Engineer: What is the target, and what binder do we start from?

Analyst: The target comes from ribulose-phosphate 3-epimerase of a Chloroflexota bacterium, and may be just one domain. The binder is an 89-residue minibinder. Every structure and outcome here is a prediction, with no binding measurements behind it.

Engineer: Here is the target sequence: MLNNTQSIKIAPSILAADFAQLGKQVKEATESGADSIHIDVMDGHFVPNISIGSMIVPSIRSWSDLPFEIHMMVSEPDKYIKDFVDAGANIITIHIELPKIYIEQLTTKNNLELKPYCN

And the starting binder: GLSEEDLEFFEENIIDYKIISDDDEDIIKIKLKSRKKSDIKKIIELIRKNLTLESLEEIKKRKISKGKPIPFDGFNGGYYLLVKILKKQ

A model of the two together, with the target as the first chain:
């Protein structure tokens, strides 16, 4: 009956949400039993697509009490991390090989977790 | 694992999936057909109850002949879930 899976965390992505109703869809995902909200940020340089900037986060922050996790697919993430933290992001995952010293310098606000994205 | 009825529900509502693994966790990206709250809620409930990597492989086998996987990490539509499974020590 029950699986032996220890811990499962589920994060719906807003990437393909109806942005005209984004707050409602964030609320619905939260009410559906999600553990966090996943936000894909793309700059058109690191990946060939452009998605959304930090301005969206304050607009949806009040629709959910869940952690917001930012997946930054951007060429120069250090330029933008503070913007997302200030806007209310809780977890920021980046696609660069930064020195550990730089990564440690970016922690401590909003219970921030900064993670490398990759294996 | 999952009952045949649960597998049929997943097959009808999951377009594709991708697994990303590291030392600490597996991340399963699951692309969904539906944005309806009731469908998303049921999918989350089934994932928490019964989802295993073996179950996802069976779903993938059922869908392999139906077409090209949807790109993950891209922006081209599709409502998707990230499922994070912590690895046992």
């Amino acid at each position: 009956m029950l699986n032996n899976t220890q811990s499962i965390k589920i994060a719906p992505s807003i990437l393909a949400a109806d942005f005209a109703q984004l707050g409602k869809q964030v609320k619905e995902a939260t009410e559906s039993g999600a553990d966090s909200i996943h936000i894909d940020v793309m700059d058109g340089h690191f990946v060939p697509n452009i998605s959304i900037g930090s301005m969206i986060v304050p607009s949806i922050r009040s629709w959910s009490d869940l952690p917001f996790e930012i997946h930054m697919m951007v060429s120069e993430p250090d330029k933008y991390i503070k913007d997302f933290v200030d806007a209310g992001a809780n977890i920021i995952t980046i696609h660069i090989e930064l020195p550990k010293i730089y990564i440690e310098q970016l922690t401590t606000k909003n219970n921030l977790e900064l993670k490398p994205y990759c294996n | 694992g999952l009952s045949e009825e649960d597998l049929e529900f997943f097959e009808e509502n999951i377009i594709d999936y991708k697994i990303i693994s590291d030392d600490d966790e597996d991340i399963i990206k699951i692309k969904l057909k539906s944005r309806k709250k009731s469908d998303i809620k049921k999918i989350i409930e089934l994932i928490r109850k019964n989802l295993t990597l073996e179950s996802l492989e069976e779903i993938k086998k059922r869908k392999i002949s139906k077409g090209k996987p949807i790109p993950f990490d891209g922006f081209n539509g599709g409502y998707y879930l990230l499922v994070k499974i912590l690895k046992k020590q």

Where do they meet?

Analyst: The binder's third strand pairs, backbone to backbone, with the target's S7 to S13. Its second helix lies against target I10 and the stretch from E28 to D35. Each variant carries swaps in the binder and is compared with the template, the best design so far.

Engineer: Is K37F a predicted upgrade over the starting design?

Analyst: No, it's a steep downgrade. K37, in the second helix, rests against target E28 and forms a salt bridge with E31. With phenylalanine, no reliable binding arrangement emerges. An uncharged ring probably suits this acidic patch poorly.

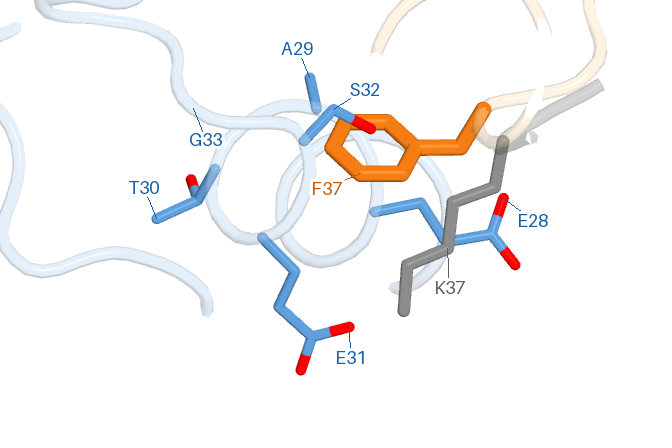
K37F, laid onto the earlier pose, near target E28 and E31, with the old side chain gray, the new one orange and target residues blue. Each close-up shows one of several predicted models, with close polar atoms joined by dashes; some don't hold up in repeat predictions, and the text doesn't count them.

Engineer: What does D22T do to the modelled strength of the complex?

Analyst: It strengthens it, and this becomes the template. Neither residue at this loop position holds a lasting contact with the target, but binder E25 gains a salt bridge to target K115. The benefit may be indirect, through a change in the loop's shape or charge.

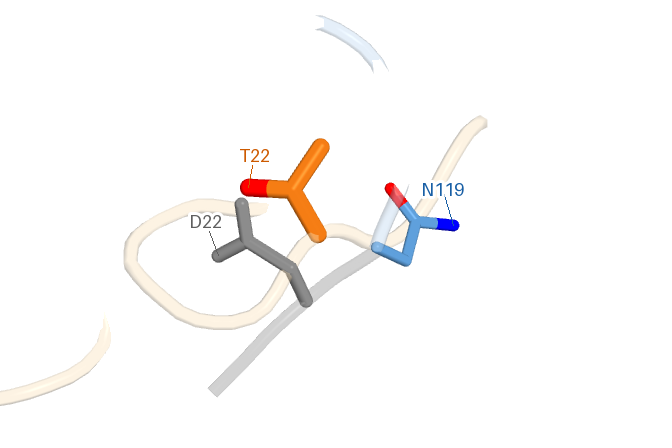
D22T beside target N119.

Engineer: Suppose K18E/L51F/L82E were present. Would we expect a poorer binder?

Analyst: Yes, a far poorer one, with no dependable placement. In the template, K18 in the first strand has no regular partner, and loop residue L51 only grazes target L2. L82, in the third strand, makes a backbone bond with target A11 and leans on H38. Putting a charge there is a plausible culprit, but the three swaps can't be separated.

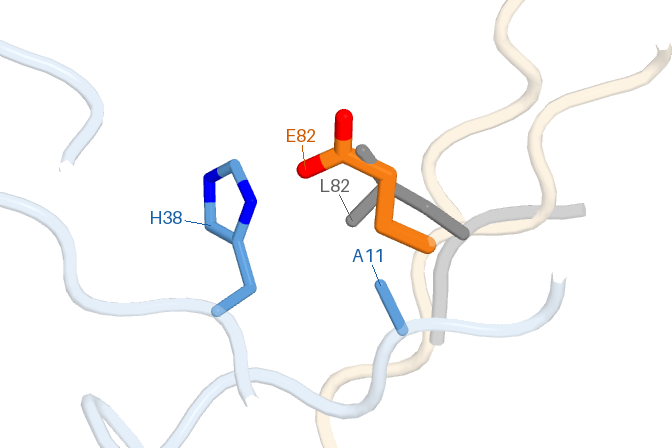
L82E near target A11 and H38.

Engineer: Predicted gain, loss or no change from R48K?

Analyst: A loss. Both side chains reach from the second helix to touch target I10, hydrogen-bond to the G33 backbone and form a salt bridge with D35. The contacts don't explain the drop.

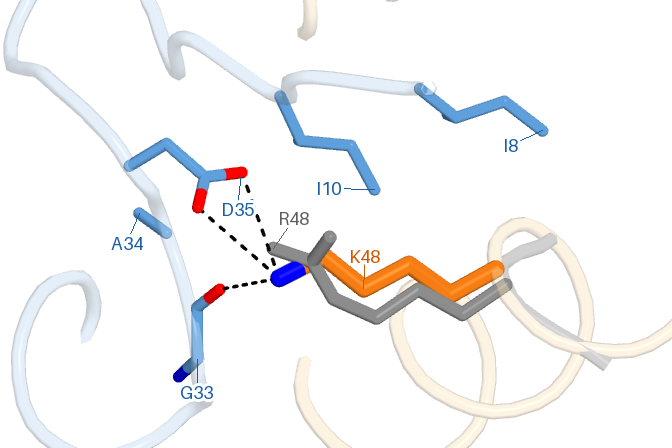
R48K near target I10, G33 and D35.

Engineer: Does the I44L variant retain less predicted affinity than the template?

Analyst: Yes, much less. I44, in the same helix, nestles against target I10, S32 and G33, while the leucine variant finds no convincing fit. The two are equally large and similarly hydrophobic, so the position of the branch probably matters.

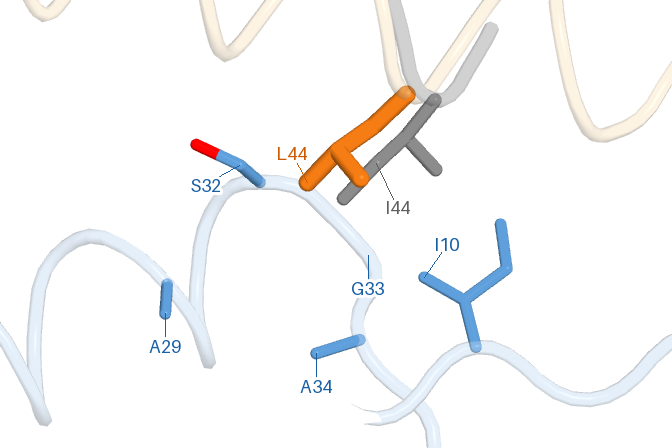
I44L among target I10, S32 and G33.

Engineer: Is K37Y/Y80F/V83I a predicted upgrade?

Analyst: No, it's a large downgrade, and its position on the target is uncertain. The swaps remove the charge K37 offers target E31 and the hydroxyl of Y80, which hydrogen-bonds to target D40 in the template. They also enlarge V83, which only brushes target I8 and K9. The result resembles K37F, though tyrosine isn't tested alone.

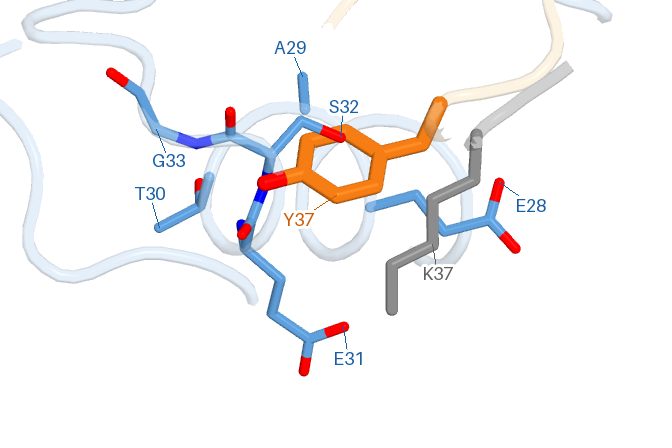
K37Y, laid onto the earlier pose, near target E28 and E31.

Engineer: What does L81E do to the complex's computed strength?

Analyst: It weakens it greatly. L81, in the third strand, sits against target I10, whereas glutamate ends up near the like charge of target D40. The binder shifts, losing the backbone bond from Y80 to target S13 and the contacts of R35 with target A16 and K37 with target E28. Lost hydrophobic contact and repulsion probably both contribute.

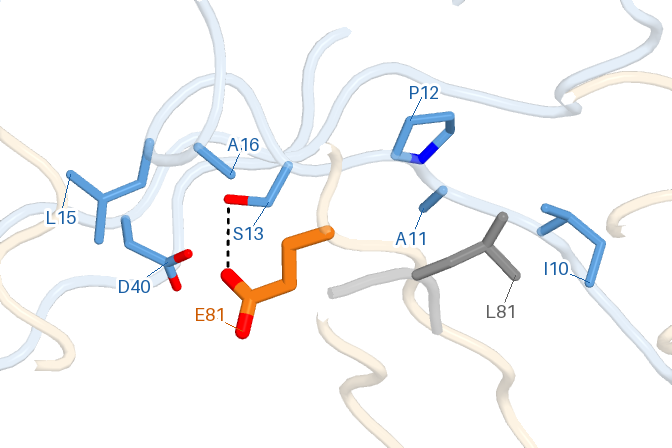
L81E near target I10, P12 and D40.

Engineer: Suppose Y79W were present. Would the binder be expected to do worse?

Analyst: No, better, and it becomes the template. The tyrosine, in the loop before the third strand, touches target A16. Tryptophan reaches target P12, S13, I14, A17, Q25 and A29, so its larger ring seems to fill a mostly nonpolar hollow. Binder R35, K37 and V83 also gain contacts, although E25 loses its bridge to target K115.

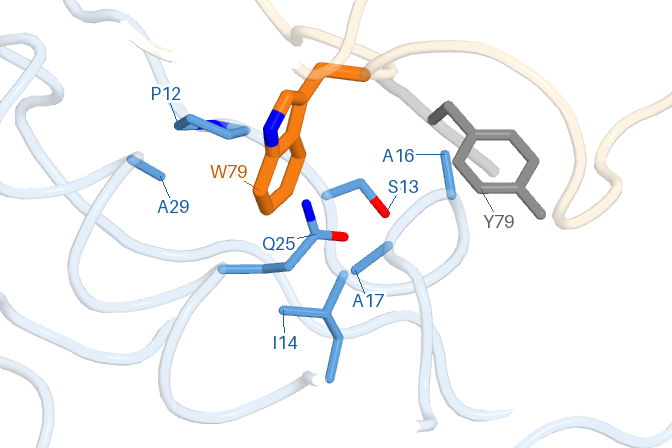
Y79W, with the old binder laid onto the new pose, among target P12, I14, A17, Q25 and A29.

Engineer: Gain, loss or no change expected from K29P?

Analyst: No real change, so the template stays. In the starting design this second-strand lysine hydrogen-bonds to target Y117, but in the template it has no persistent partner, and neither does proline.

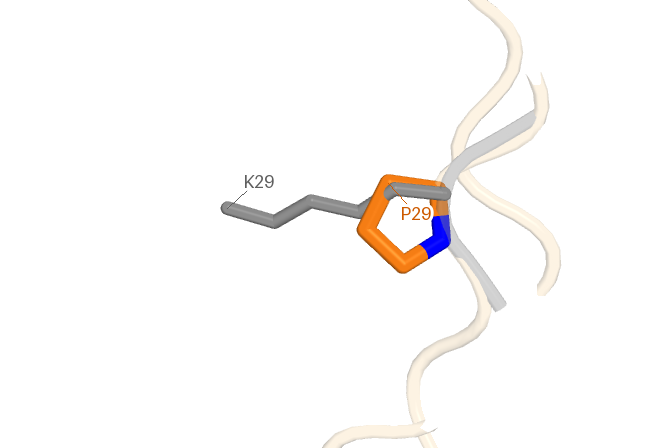
K29P, with no target residue close enough to draw.

Engineer: Does I40L/K41Q/Y80T retain less predicted affinity?

Analyst: No, it holds more, and all three swaps carry forward. In the second helix, L40 keeps isoleucine's contact with target S32 and adds A29, while Q41 touches S32 as lysine does. T80 gives up tyrosine's packing against target S13 but preserves the backbone bond. Binder R35 also gains a hydrogen bond to the backbone of target A17. No single swap can take the credit.

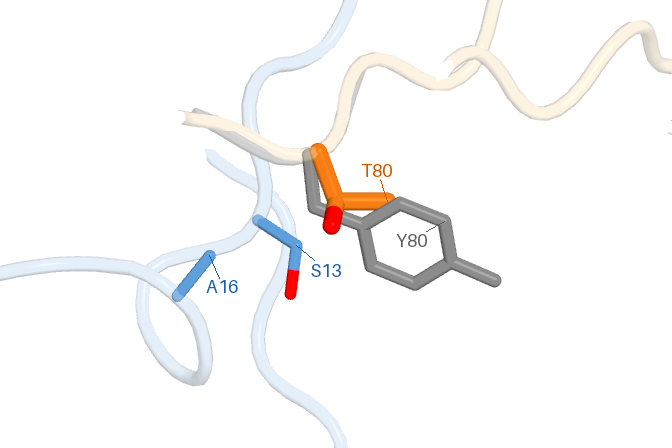
Y80T beside target S13 and A16.

Engineer: Is K37L/L81F/K84E an upgrade in predicted binding?

Analyst: No, it's a severe downgrade. L37 still touches target E28 but loses the bridge to E31. In the third strand, E84 keeps its backbone bond with target K9, but faces E69 with a like charge where lysine forms a salt bridge. F81 touches target I10 as well as P12. The binder moves, and its R35 and W79 lose their hold on target A17. The two lost bridges are likely causes, though neither is isolated.

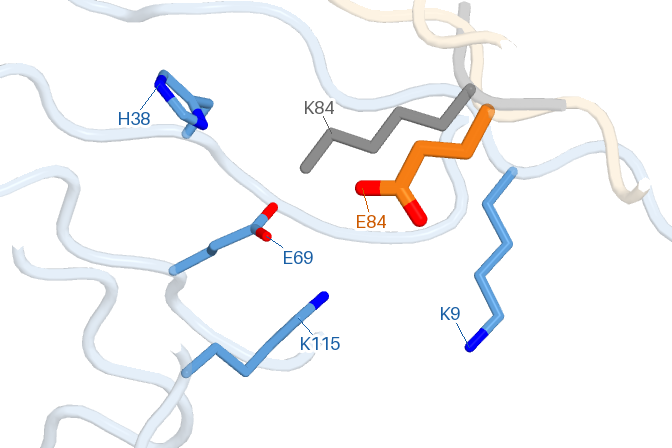
K84E near target K9, E69 and K115.

Engineer: What does R48K/P71G/L82I do to the modelled complex?

Analyst: It strengthens it, giving a new template. K48 keeps arginine's partners, and loop position 71 has no steady target contact either way. I82 retains the backbone bond with target A11 and the contact with H38, and now also packs against A11. Binder I44 gains target A34 and binder I85 gains target I8, while R35 loses its bond to target A17. Since R48K alone is a predicted loss, the gain may come from its companions or from the changed template.

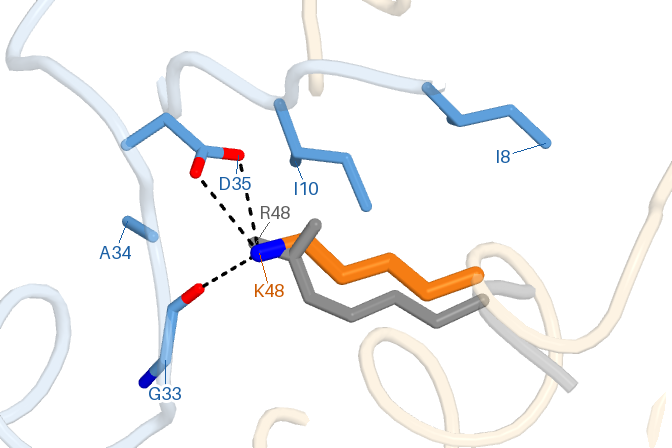
R48K near target I10, G33 and D35.

Engineer: Suppose I20K were present. Would that make a poorer binder in the model?

Analyst: No, about as good as before, and it isn't kept. I20, in the first strand, skims target Y117 and N119. Lysine hydrogen-bonds to Y117, but binder I85 loses touch with target Q6, which may offset that.

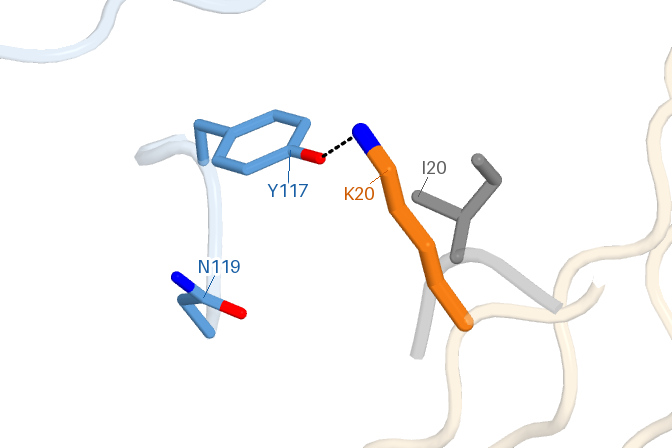
I20K near target Y117 and N119.

Engineer: Predicted gain, loss or no change from I47K?

Analyst: A loss. Both residues meet target I10 from the second helix, but a flexible, charged lysine is probably a poorer partner for that hydrophobic side chain.

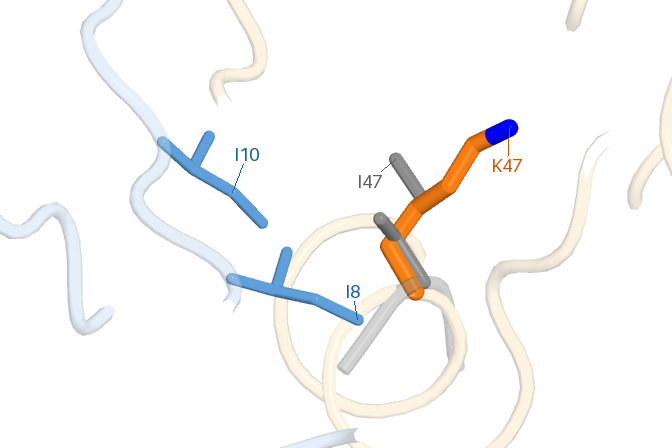
I47K beside target I8 and I10.

Engineer: Does Q41Y/K48P/K88T retain less computed affinity?

Analyst: Yes, far less, with no trustworthy pose. In the template, Q41 touches target S32, K48 engages target I10, G33 and D35, and K88, in the tail, scarcely reaches target N4. Proline cannot form the salt bridge and tends to disrupt helices, making it the likeliest cause, though it isn't tested alone.

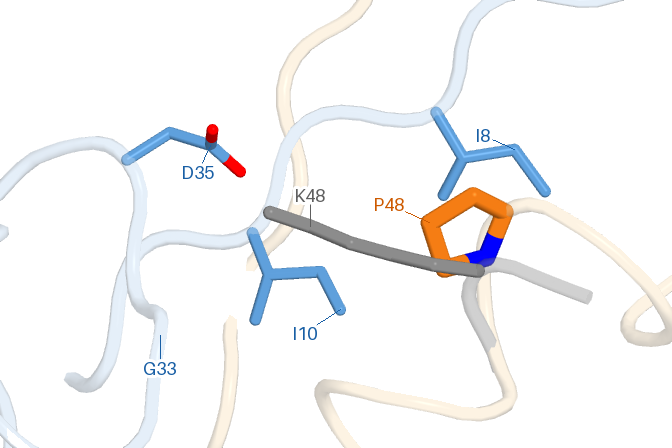
K48P, laid onto the earlier pose, near target I10, G33 and D35.

Engineer: Is K88L a predicted upgrade?

Analyst: No, it's a sideways move, so the template stays. Leucine trades a glancing contact with target N4 for packing against S7, apparently too peripheral to matter.

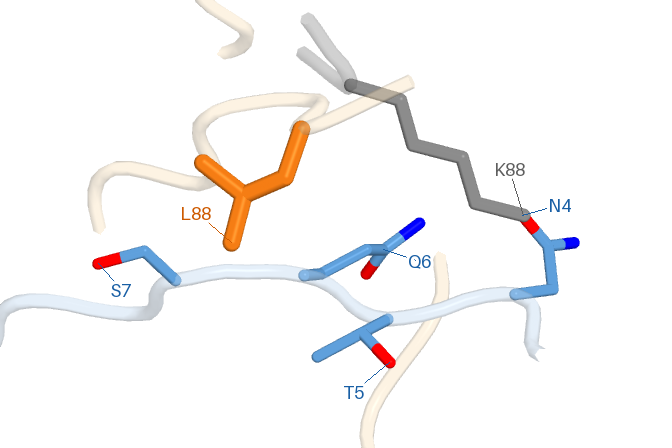
K88L near target N4 and S7.

Engineer: Which design is best overall?

Analyst: The one carrying D22T/I40L/K41Q/R48K/P71G/Y79W/Y80T/L82I. It is predicted to bind far better than the start, with a confidently modelled interface.

Its sequence: GLSEEDLEFFEENIIDYKIISTDDEDIIKIKLKSRKKSDLQKIIELIKKNLTLESLEEIKKRKISKGKPIGFDGFNGGWTLIVKILKKQ

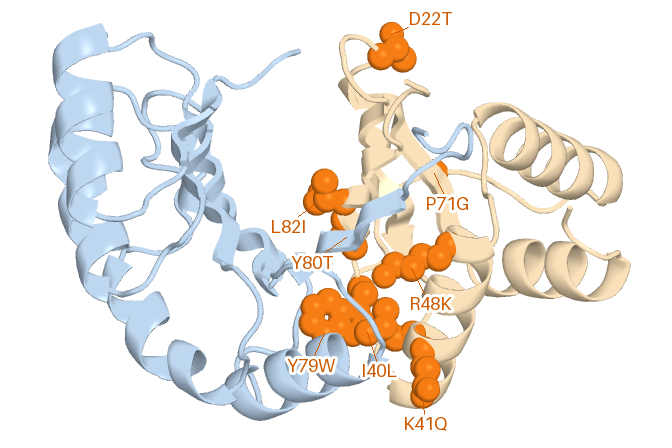
The final complex, with the target pale blue, the binder pale orange and side chains that differ from the start as orange spheres.

Engineer: So what does this target want from a binder?

Analyst: The predictions favor a strand that pairs with target S7, K9, A11 and S13 through binder positions 86, 84, 82 and 80. They favor hydrophobic cover for target I10, from isoleucines at binder 44 and 47 and leucine at 81, and a large tryptophan ring at 79 between target P12 and A29. Around that core, they favor positive side chains at binder 37, 48 and 84, facing target E31, D35 and E69.

They disfavor charges at binder 47 or 81, leucine at 44 and phenylalanine at 37. Glutamate at 82 or 84 and proline at 48 also look risky, though they appear only in combined swaps.